Designing a minibinder against a galectin

The target is a mammalian galectin, from a family of sugar-binding proteins. The site lies mostly on its beta strands, with some neighbouring loops, and the 69-residue binder meets it with two helices.

Target sequence: MSGRYNVPYRTLVPEGFGVGTVMIVRGVVHTRADRFYINLLCSDDPGSETVLHFNPRLDESTVVFNTLKCGEWGPEERGLGIPFQRGQKFHLLLVASKRGFKVVVADSEYHHFVYRLPPERARLLEIGGDVQLELVEIF

Starting binder: ESERARSLRRLRRLRARVRRQVRRLIVTRDPADDARLIRELSAILRQIDRESDLLARTGDRGRFFRRFA

Predicted starting complex, target first:
């Protein structure tokens, strides 16, 4: 496996993660993982709003979704079950659809997170936690 | 035309297909179409992965990717 991605991985999304954008993430969940996350951030400022916080929690057997708006986290939204396993490879698609982010894992839709902030404001991608990355691409 | 140039052209075509497929996916509201479009998109993305792996094996001097700034 290539070690081309340092975790936490950060990259700019210069045109924003607006409707019509898709991201692929391929990676491996650590064998002793507790959690990993994908953040779509408005900026790299410490107080930046987070358009999407996507947080698989192996220690809770669920995935938590949230938005950081005006300095406050909104209500947690939890997907049904968890489509990730410790030590396993995964293939994730994140699609910015008309009403929300469509999350696809292993070719099956896992969850749809309705926008709480405009997705085009997401201009920085961050992926971190107990994960090794193999490929990250935004189309 | 070199092998590298052919591979890059194929990648550009595949990326264009991804954008078109995503546009189809975001306008549909039929769950049956949704599942089919996701499978088709995933297949295109797997093709991109294979082509990118082949390109990486022929050398790193051909690293062309969108600049992010």
């Amino acid at each position: 496996m290539s070690g081309r991605y340092n975790v936490p991985y950060r990259t700019l999304v210069p045109e924003g993660f607006g409707v019509g954008t898709v991201m692929i993430v391929r990676g491996v969940v650590h064998t002793r993982a507790d959690r990993f996350y994908i953040n779509l951030l408005c900026s790299d400022d410490p107080g930046s709003e987070t358009v999407l916080h996507f947080n698989p929690r192996l220690d809770e057997s669920t995935v938590v979704f949230n938005t950081l708006k005006c300095g406050e986290w909104g209500p947690e939204e939890r997907g049904l079950g968890i489509p990730f396993q410790r030590g396993q490879k995964f293939h994730l698609l994140l699609v910015a659809s008309k009403r929300g982010f469509k999350v696809v894992v292993a070719d099956s839709e896992y969850h749809h997170f309705v926008y709480r902030l405009p997705p085009e404001r997401a201009r920085l991608l961050e992926i971190g936690g107990d994960v090794q990355l193999e490929l990250v691409e935004i189309f | 035309e070199s092998e590298r140039a052919r591979s890059l052209r194929r990648l550009r075509r595949l990326r264009a297909r991804v954008r078109r497929q995503v546009r189809r996916l975001i306008v549909t509201r039929d769950p049956a179409d949704d599942a089919r479009l996701i499978r088709e998109l995933s297949a295109i993305l797997r093709q991109i992965d294979r082509e990118s792996d082949l390109l990486a094996r022929t050398g790193d001097r051909g690293r062309f990717f969108r600049r992010f700034a």

The structures and binding outcomes here are all computed, and none is measured. Each mutant is built on, and compared with, the best design so far, called the incumbent. Every swap is in the binder.

1. Q: Binder Asp34 forms a salt bridge with target Lys102 near target Glu109, and binder Leu41 packs on target Leu93. Does Asp34→Lys + Leu41→Ile reduce affinity?

A: Yes, predicted affinity drops sharply, and no reliable bound structure emerges. Lysine may repel target Lys102, and isoleucine's branching may fit poorly, but the effects cannot be separated.

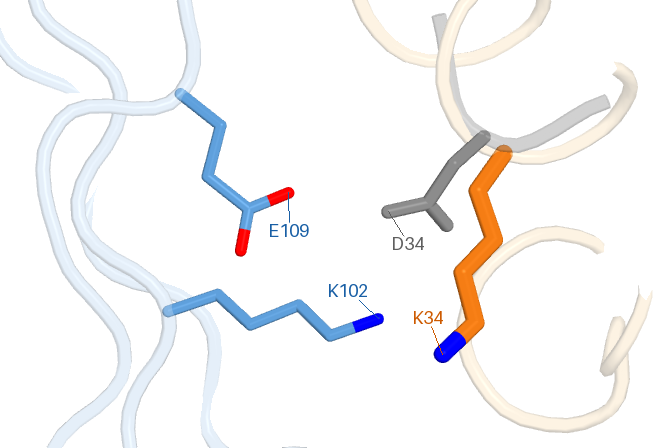
Asp34→Lys near target Lys102 and Glu109, with the old side chain gray, the new one orange and target residues blue. Only one of the repeated predictions is pictured each time, with dashes for its possible hydrogen bonds; the text counts only contacts that most of the models share.

2. Q: Binder Val22 rests on target Gly20 and Val22, and binder Leu41 on target Leu93. Is Val22→Ala + Leu41→Tyr worth making?

A: Probably not; binding is predicted to fall steeply, with the binder's placement uncertain. Alanine may leave a gap, while tyrosine may crowd the hydrophobic patch.

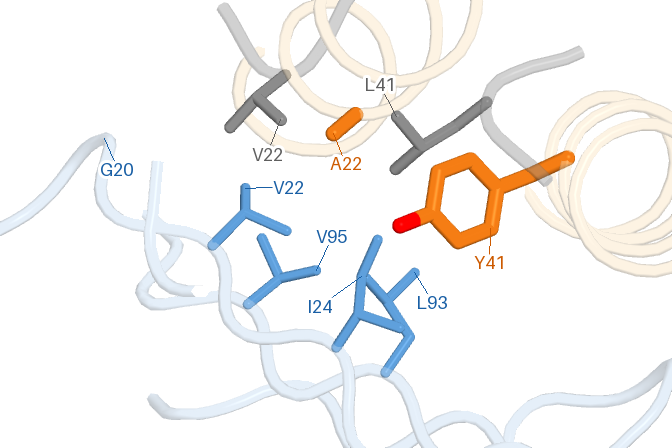
Val22→Ala + Leu41→Tyr among target Gly20, Val22, Ile24, Leu93 and Val95.

3. Q: Binder Ser42 hydrogen-bonds to target Asp107, binder Leu45 packs on target Ile24, Leu93 and Phe139, and binder Asp49 pairs with target Arg26. Is binding lower or higher after Ser42→Arg + Leu45→Tyr + Asp49→Glu?

A: Much lower, in the prediction, and no convincing complex forms. All three side chains grow, so the second helix may no longer have room to lie against the strands.

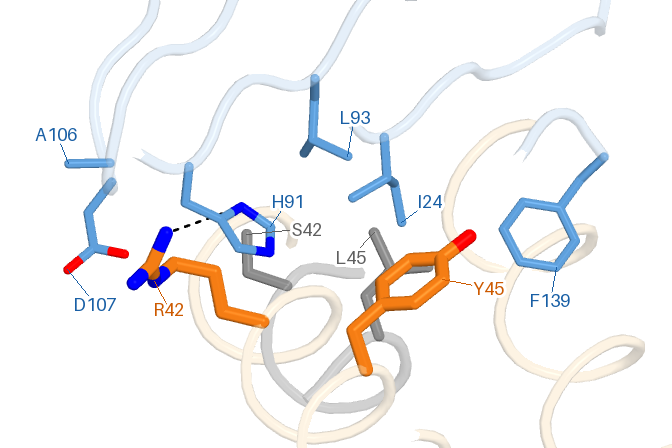
Leu45→Tyr and Ser42→Arg near target Ile24, Leu93, Asp107 and Phe139.

4. Q: Binder Val22 contacts target Gly20 and Val22, binder Ile38 contacts target Val104 and Asp107, and binder Ala69 has no steady partner. With Val22→Gly + Ile38→Val + Ala69→Leu, does the binder become less sticky?

A: Yes, it is predicted to be far less sticky, and its position is unresolved. Glycine is a plausible cause, since it removes a packing side chain and tends to destabilize helices.

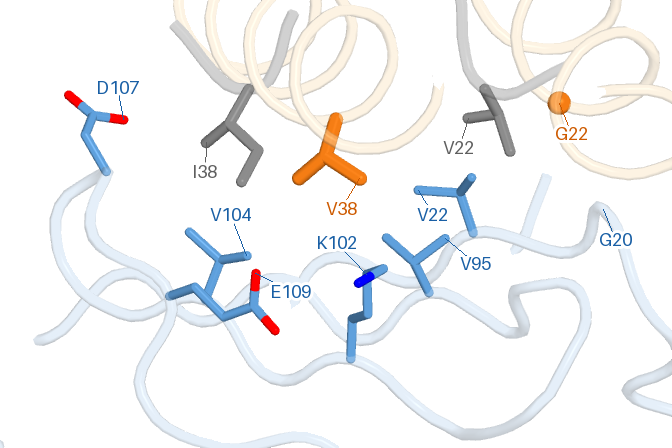
Ile38→Val and Val22→Gly near target Gly20, Val22, Val104 and Asp107.

5. Q: Binder Asp34 attracts target Lys102 but sits near the like-charged target Glu109, while binder Ala69 makes no lasting contact. Does Asp34→Asn + Ala69→Asn leave binding better or worse?

A: Better, as modelled, and this mutant becomes the incumbent. Binder Asn34 hydrogen-bonds to both target Lys102 and Glu109, while binder Asn69 finds no partner. A neutral amide may suit that mixed-charge spot, though the gain cannot be assigned to it alone.

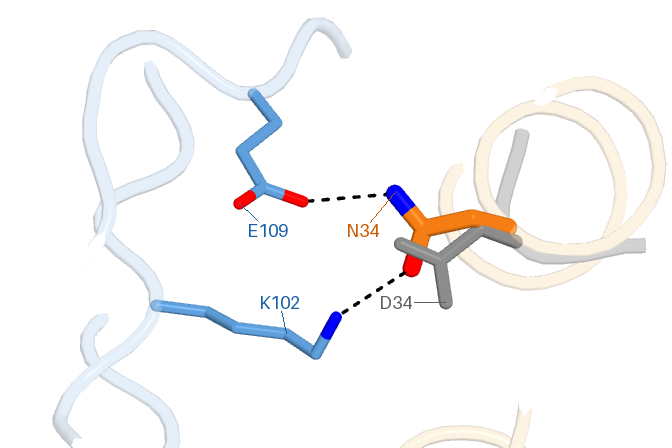
Asp34→Asn beside target Lys102 and Glu109.

6. Q: Binder Arg39 grazes target Asp107, binder Ser42 hydrogen-bonds to it, and binder Arg66 has no stable target contact. Does Arg39→Trp + Ser42→His + Arg66→Ile reduce affinity?

A: Yes, computed affinity falls a long way, with no dependable binding arrangement. As in mutant 3, position 42 receives a larger side chain, which hints at limited room. Losing two positive charges could also matter.

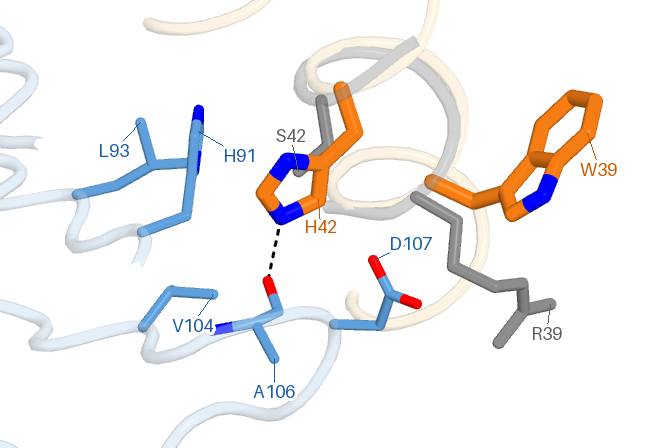
Ser42→His and Arg39→Trp near target His91, Leu93, Val104 and Asp107.

7. Q: Binder Leu25 packs on target Val95, binder Ile38 on target Val104, and binder Phe65 on target Leu135 and Glu137. Is Leu25→Glu + Ile38→Thr + Phe65→Tyr worth making?

A: Probably not; a large loss of binding is predicted, and the complex is poorly defined. Each swap adds polarity, and burying polar groups against the target's valines is likely costly.

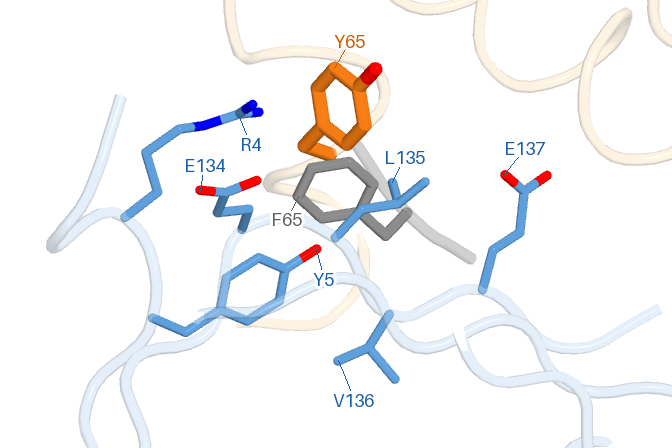
Phe65→Tyr near target Tyr5, Leu135 and Glu137.

8. Q: Binder Arg19 and Arg23 make no steady target contact, and binder Ile48 packs on target Phe139. Is binding lower or higher after Arg19→Lys + Arg23→Gln + Ile48→Tyr?

A: Much higher, by prediction, and this mutant takes over as the incumbent. Binder Tyr48 packs on target Phe139 and Glu137 and hydrogen-bonds to the latter. Binder Gln23 only brushes target Gly20, and binder Lys19 has no steady partner here. Tyrosine's combination of ring and hydroxyl is the likeliest explanation, though it is not tested alone.

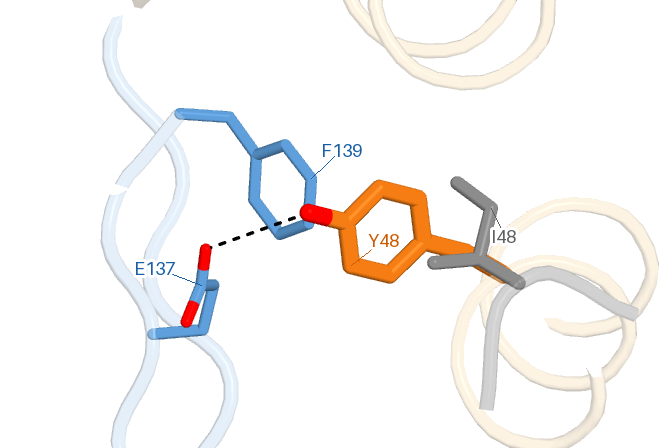
Ile48→Tyr beside target Glu137 and Phe139.

9. Q: Binder Leu25 now touches target Val95 and Lys102, binder Ile38 touches target Val104, Asp107 and Glu109, and binder Leu45 touches target Leu93 and Phe139. With Leu25→His + Ile38→Glu + Leu45→Met, does the binder become less sticky?

A: Yes, far less sticky in the model. Binder His25 and Glu38 both engage target Lys102 but leave the valines, and Glu38 lies near the like-charged target Glu109. Binder Met45 keeps its packing and adds target Ile24. The binder shifts, losing the hydrogen bonds of its Asn34 and Tyr48. The new polar contacts apparently cannot repay these losses.

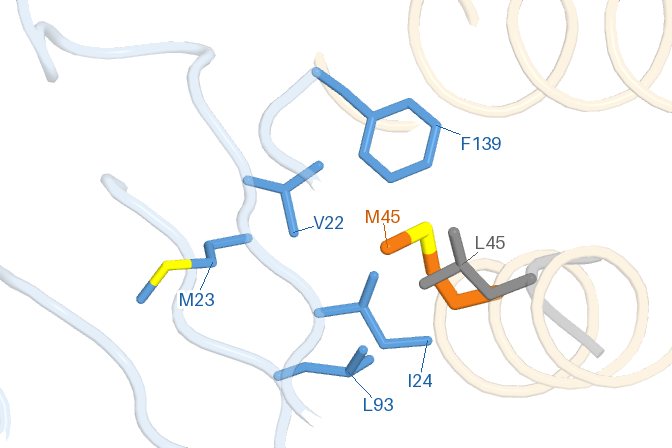
Leu45→Met near target Ile24, Leu93 and Phe139.

10. Q: Binder Val22 packs on target Gly20 and Val22, while binder Pro31 and Asn69 have no regular target partners. Does Val22→Ala + Pro31→Gly + Asn69→Ser leave binding better or worse?

A: Worse, as computed. Binder Ala22 scarcely reaches the old partners, and the other two new residues stay out of contact. Lost packing would fit mutants 2 and 4, although glycine at 31 may also loosen the second helix.

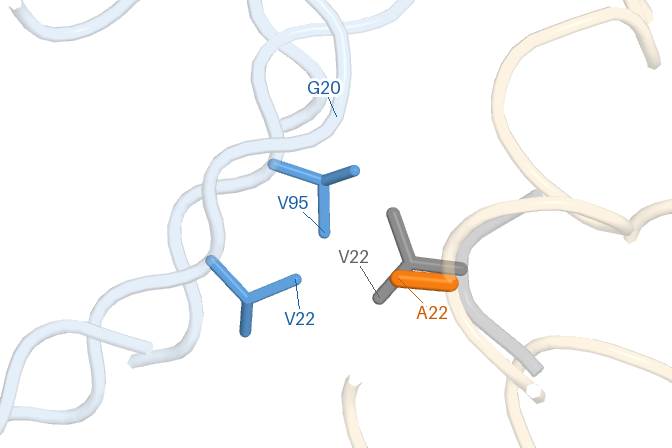
Val22→Ala near target Gly20, Val22 and Val95.

11. Q: Binder Ile26 packs on target Ser97, binder Leu45 on target Leu93 and Phe139, and binder Ser52 on nothing consistently. Does Ile26→Val + Leu45→Ser + Ser52→Met reduce affinity?

A: No, predicted affinity increases, making this the incumbent. Binder Val26 touches target Val19 and Ser97, binder Ser45 touches target Ile24 and Leu93, and binder Met52 reaches target Leu135. Binder Asp53 gains a salt bridge with target Arg26, while binder Ser42 loses its hydrogen bond to target Asp107. Smaller side chains may let the helices settle differently as methionine extends the interface.

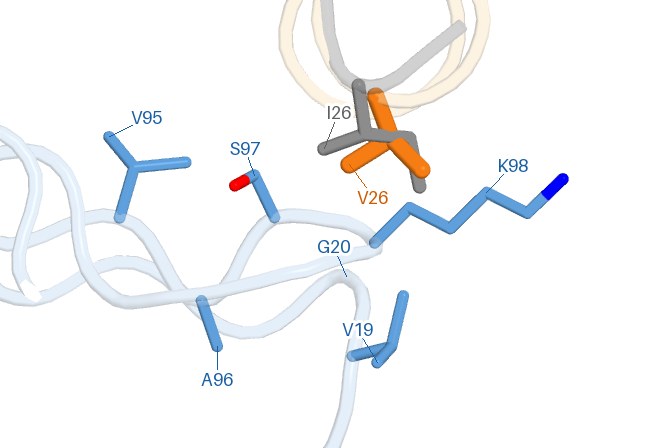
Ile26→Val near target Val19, Val95 and Ser97.

12. Q: Binder Arg39 skims target Asp107, and binder Tyr48 packs on target Phe139 and Glu137, hydrogen-bonding to the latter. Is Arg39→His + Tyr48→Asn worth making?

A: Probably not; binding is predicted to fall. Binder His39 packs on target Asp107, and binder Asn48 keeps the hydrogen bond but loses the ring's packing. Binder Arg15 also loses a hydrogen bond to the backbone of target Ile138, and binder Asp49 its salt bridge with target Arg26. This suggests that position 48 needs more than a hydrogen bond.

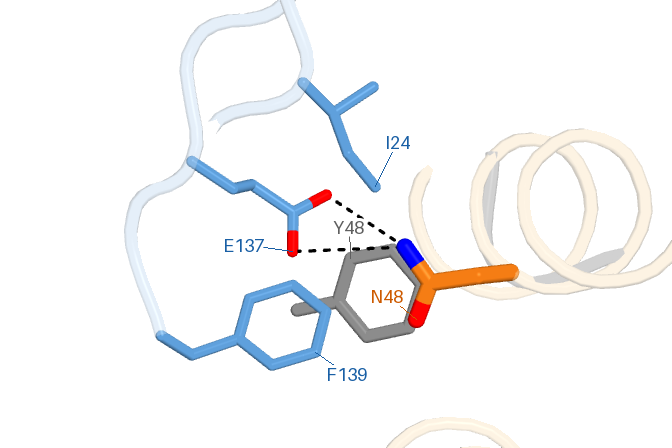
Tyr48→Asn near target Ile24, Glu137 and Phe139.

13. Q: Binder Asp30 has no steady partner, binder Ile38 packs on target Val104, Ser108 and Glu109, and binder Ser42 packs on target Asp107. Is binding lower or higher after Asp30→Arg + Ile38→Val + Ser42→Val?

A: Neither; the prediction is essentially the same, and the incumbent stays. Binder Val38 retains target Val104 and Ser108, binder Val42 retains target Asp107, and binder Arg30 remains unengaged. Compact valine seems acceptable at both contact positions, which points to the other swaps as the trouble in mutant 4.

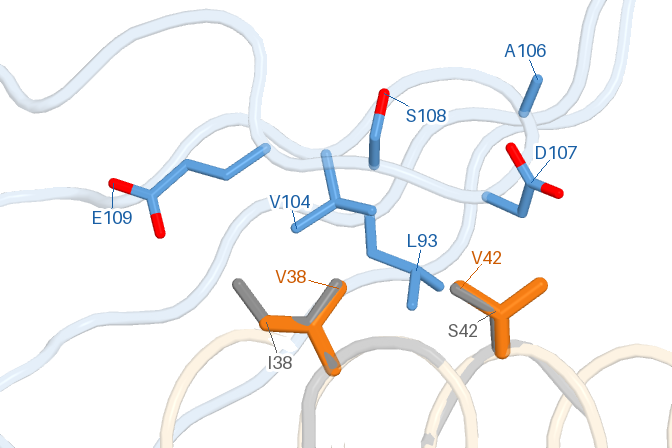
Ile38→Val and Ser42→Val near target Val104, Asp107, Ser108 and Glu109.

14. Q: Binder Asn34 hydrogen-bonds to target Lys102 and Glu109, binder Arg39 lightly touches target Asp107, and binder Asp49 pairs with target Arg26. With Asn34→Asp + Arg39→Glu + Asp49→Asn, does the binder become less sticky?

A: No, it is predicted to be about equally sticky, so the incumbent holds. Binder Asp34 regains its salt bridge with target Lys102, along with the like-charged neighbour. Binder Glu39 stays peripheral, and binder Asn49 trades target Arg26 for a hydrogen bond to target His91. These exchanges may balance, or asparagine's advantage at 34 may be small in this setting.

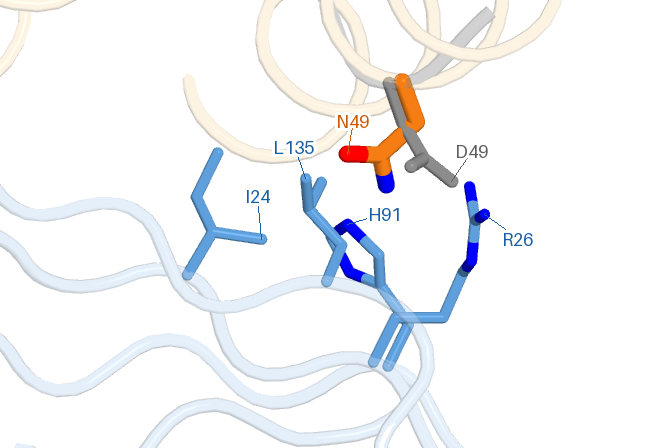
Asp49→Asn near target Arg26 and His91.

15. Q: Binder Val26 packs on target Val19 and Ser97, and binder Ile38 on target Val104, Ser108 and Glu109. Does Val26→Leu + Ile38→Lys leave binding better or worse?

A: Far worse, by prediction, with no trustworthy placement of the binder. Lysine puts a charge against target Val104, echoing the polar swaps in mutants 7 and 9. Leucine's shape may also fit poorly at 26.

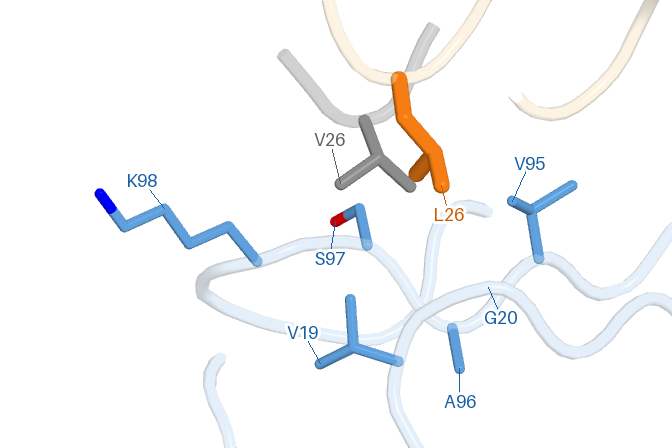
Val26→Leu near target Val19, Val95 and Ser97.

16. Q: Binder Lys19 now packs on target Phe139, and binder Arg46 forms a salt bridge with target Asp107. Does Lys19→Arg + Arg46→Pro reduce affinity?

A: Yes, modelled affinity decreases. Binder Arg19 keeps the packing, but binder Pro46 makes no steady contact and the binder shifts. Proline is the likelier cause, since it removes the salt bridge and tends to distort a helix.

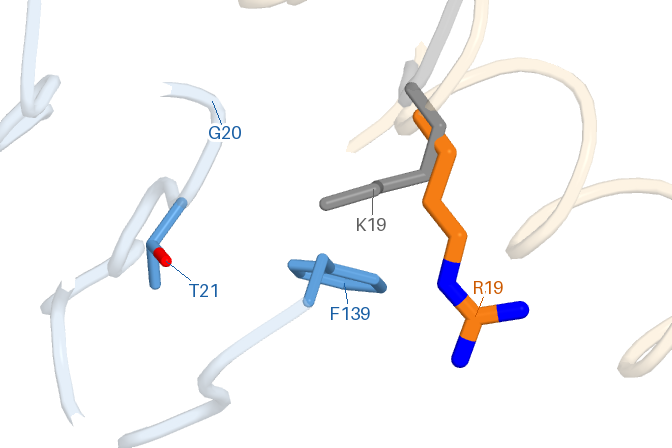
Lys19→Arg near target Gly20, Thr21 and Phe139.

The best design overall is mutant 11, predicted to bind far better than the start and with a confidently modelled interface. It carries Asp34→Asn + Ala69→Asn from mutant 5, Arg19→Lys + Arg23→Gln + Ile48→Tyr from mutant 8, and its own Ile26→Val + Leu45→Ser + Ser52→Met.

Final binder: ESERARSLRRLRRLRARVKRQVQRLVVTRDPADNARLIRELSAISRQYDREMDLLARTGDRGRFFRRFN

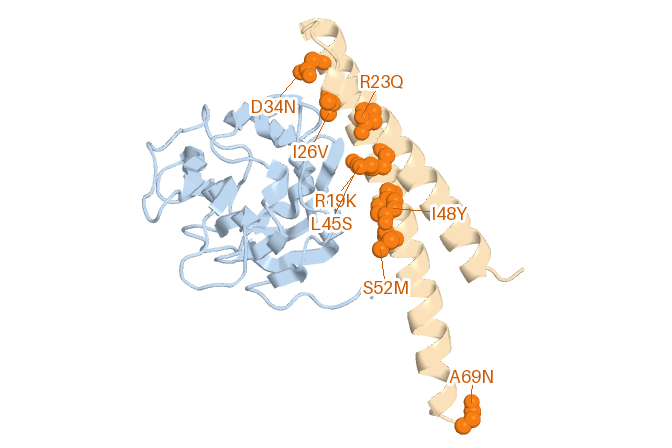
The final complex, with the target pale blue, the binder pale orange and side chains that differ from the start shown as orange spheres.

What does this target want? Since every mutant combines swaps, each preference is an inference. The predictions favor hydrophobic packing at the centre: binder Val22 on target Gly20 and Val22, binder Leu25 on target Val95, binder Leu41 on target Leu93, and isoleucine or valine at binder position 38 on target Val104. They favor compact side chains at binder positions 26 (valine), 42 (serine or valine) and 45 (serine).

Around that centre, they favor binder Tyr48 against target Glu137 and Phe139, and binder Met52 on target Leu135. Binder Arg15 and Val18, never varied, also cover target Phe139. Salt bridges link binder Arg15 to target Glu137, binder Arg46 to target Asp107, and binder Asp49 and Asp53 to target Arg26. Asparagine or aspartate appears workable at binder positions 34 and 49.

The predictions argue against shrinking binder position 22, placing polar or charged groups at 25 or 38, putting lysine at 34, adding bulk at 41, 42 or 45, removing the ring at 48, and introducing proline at 46.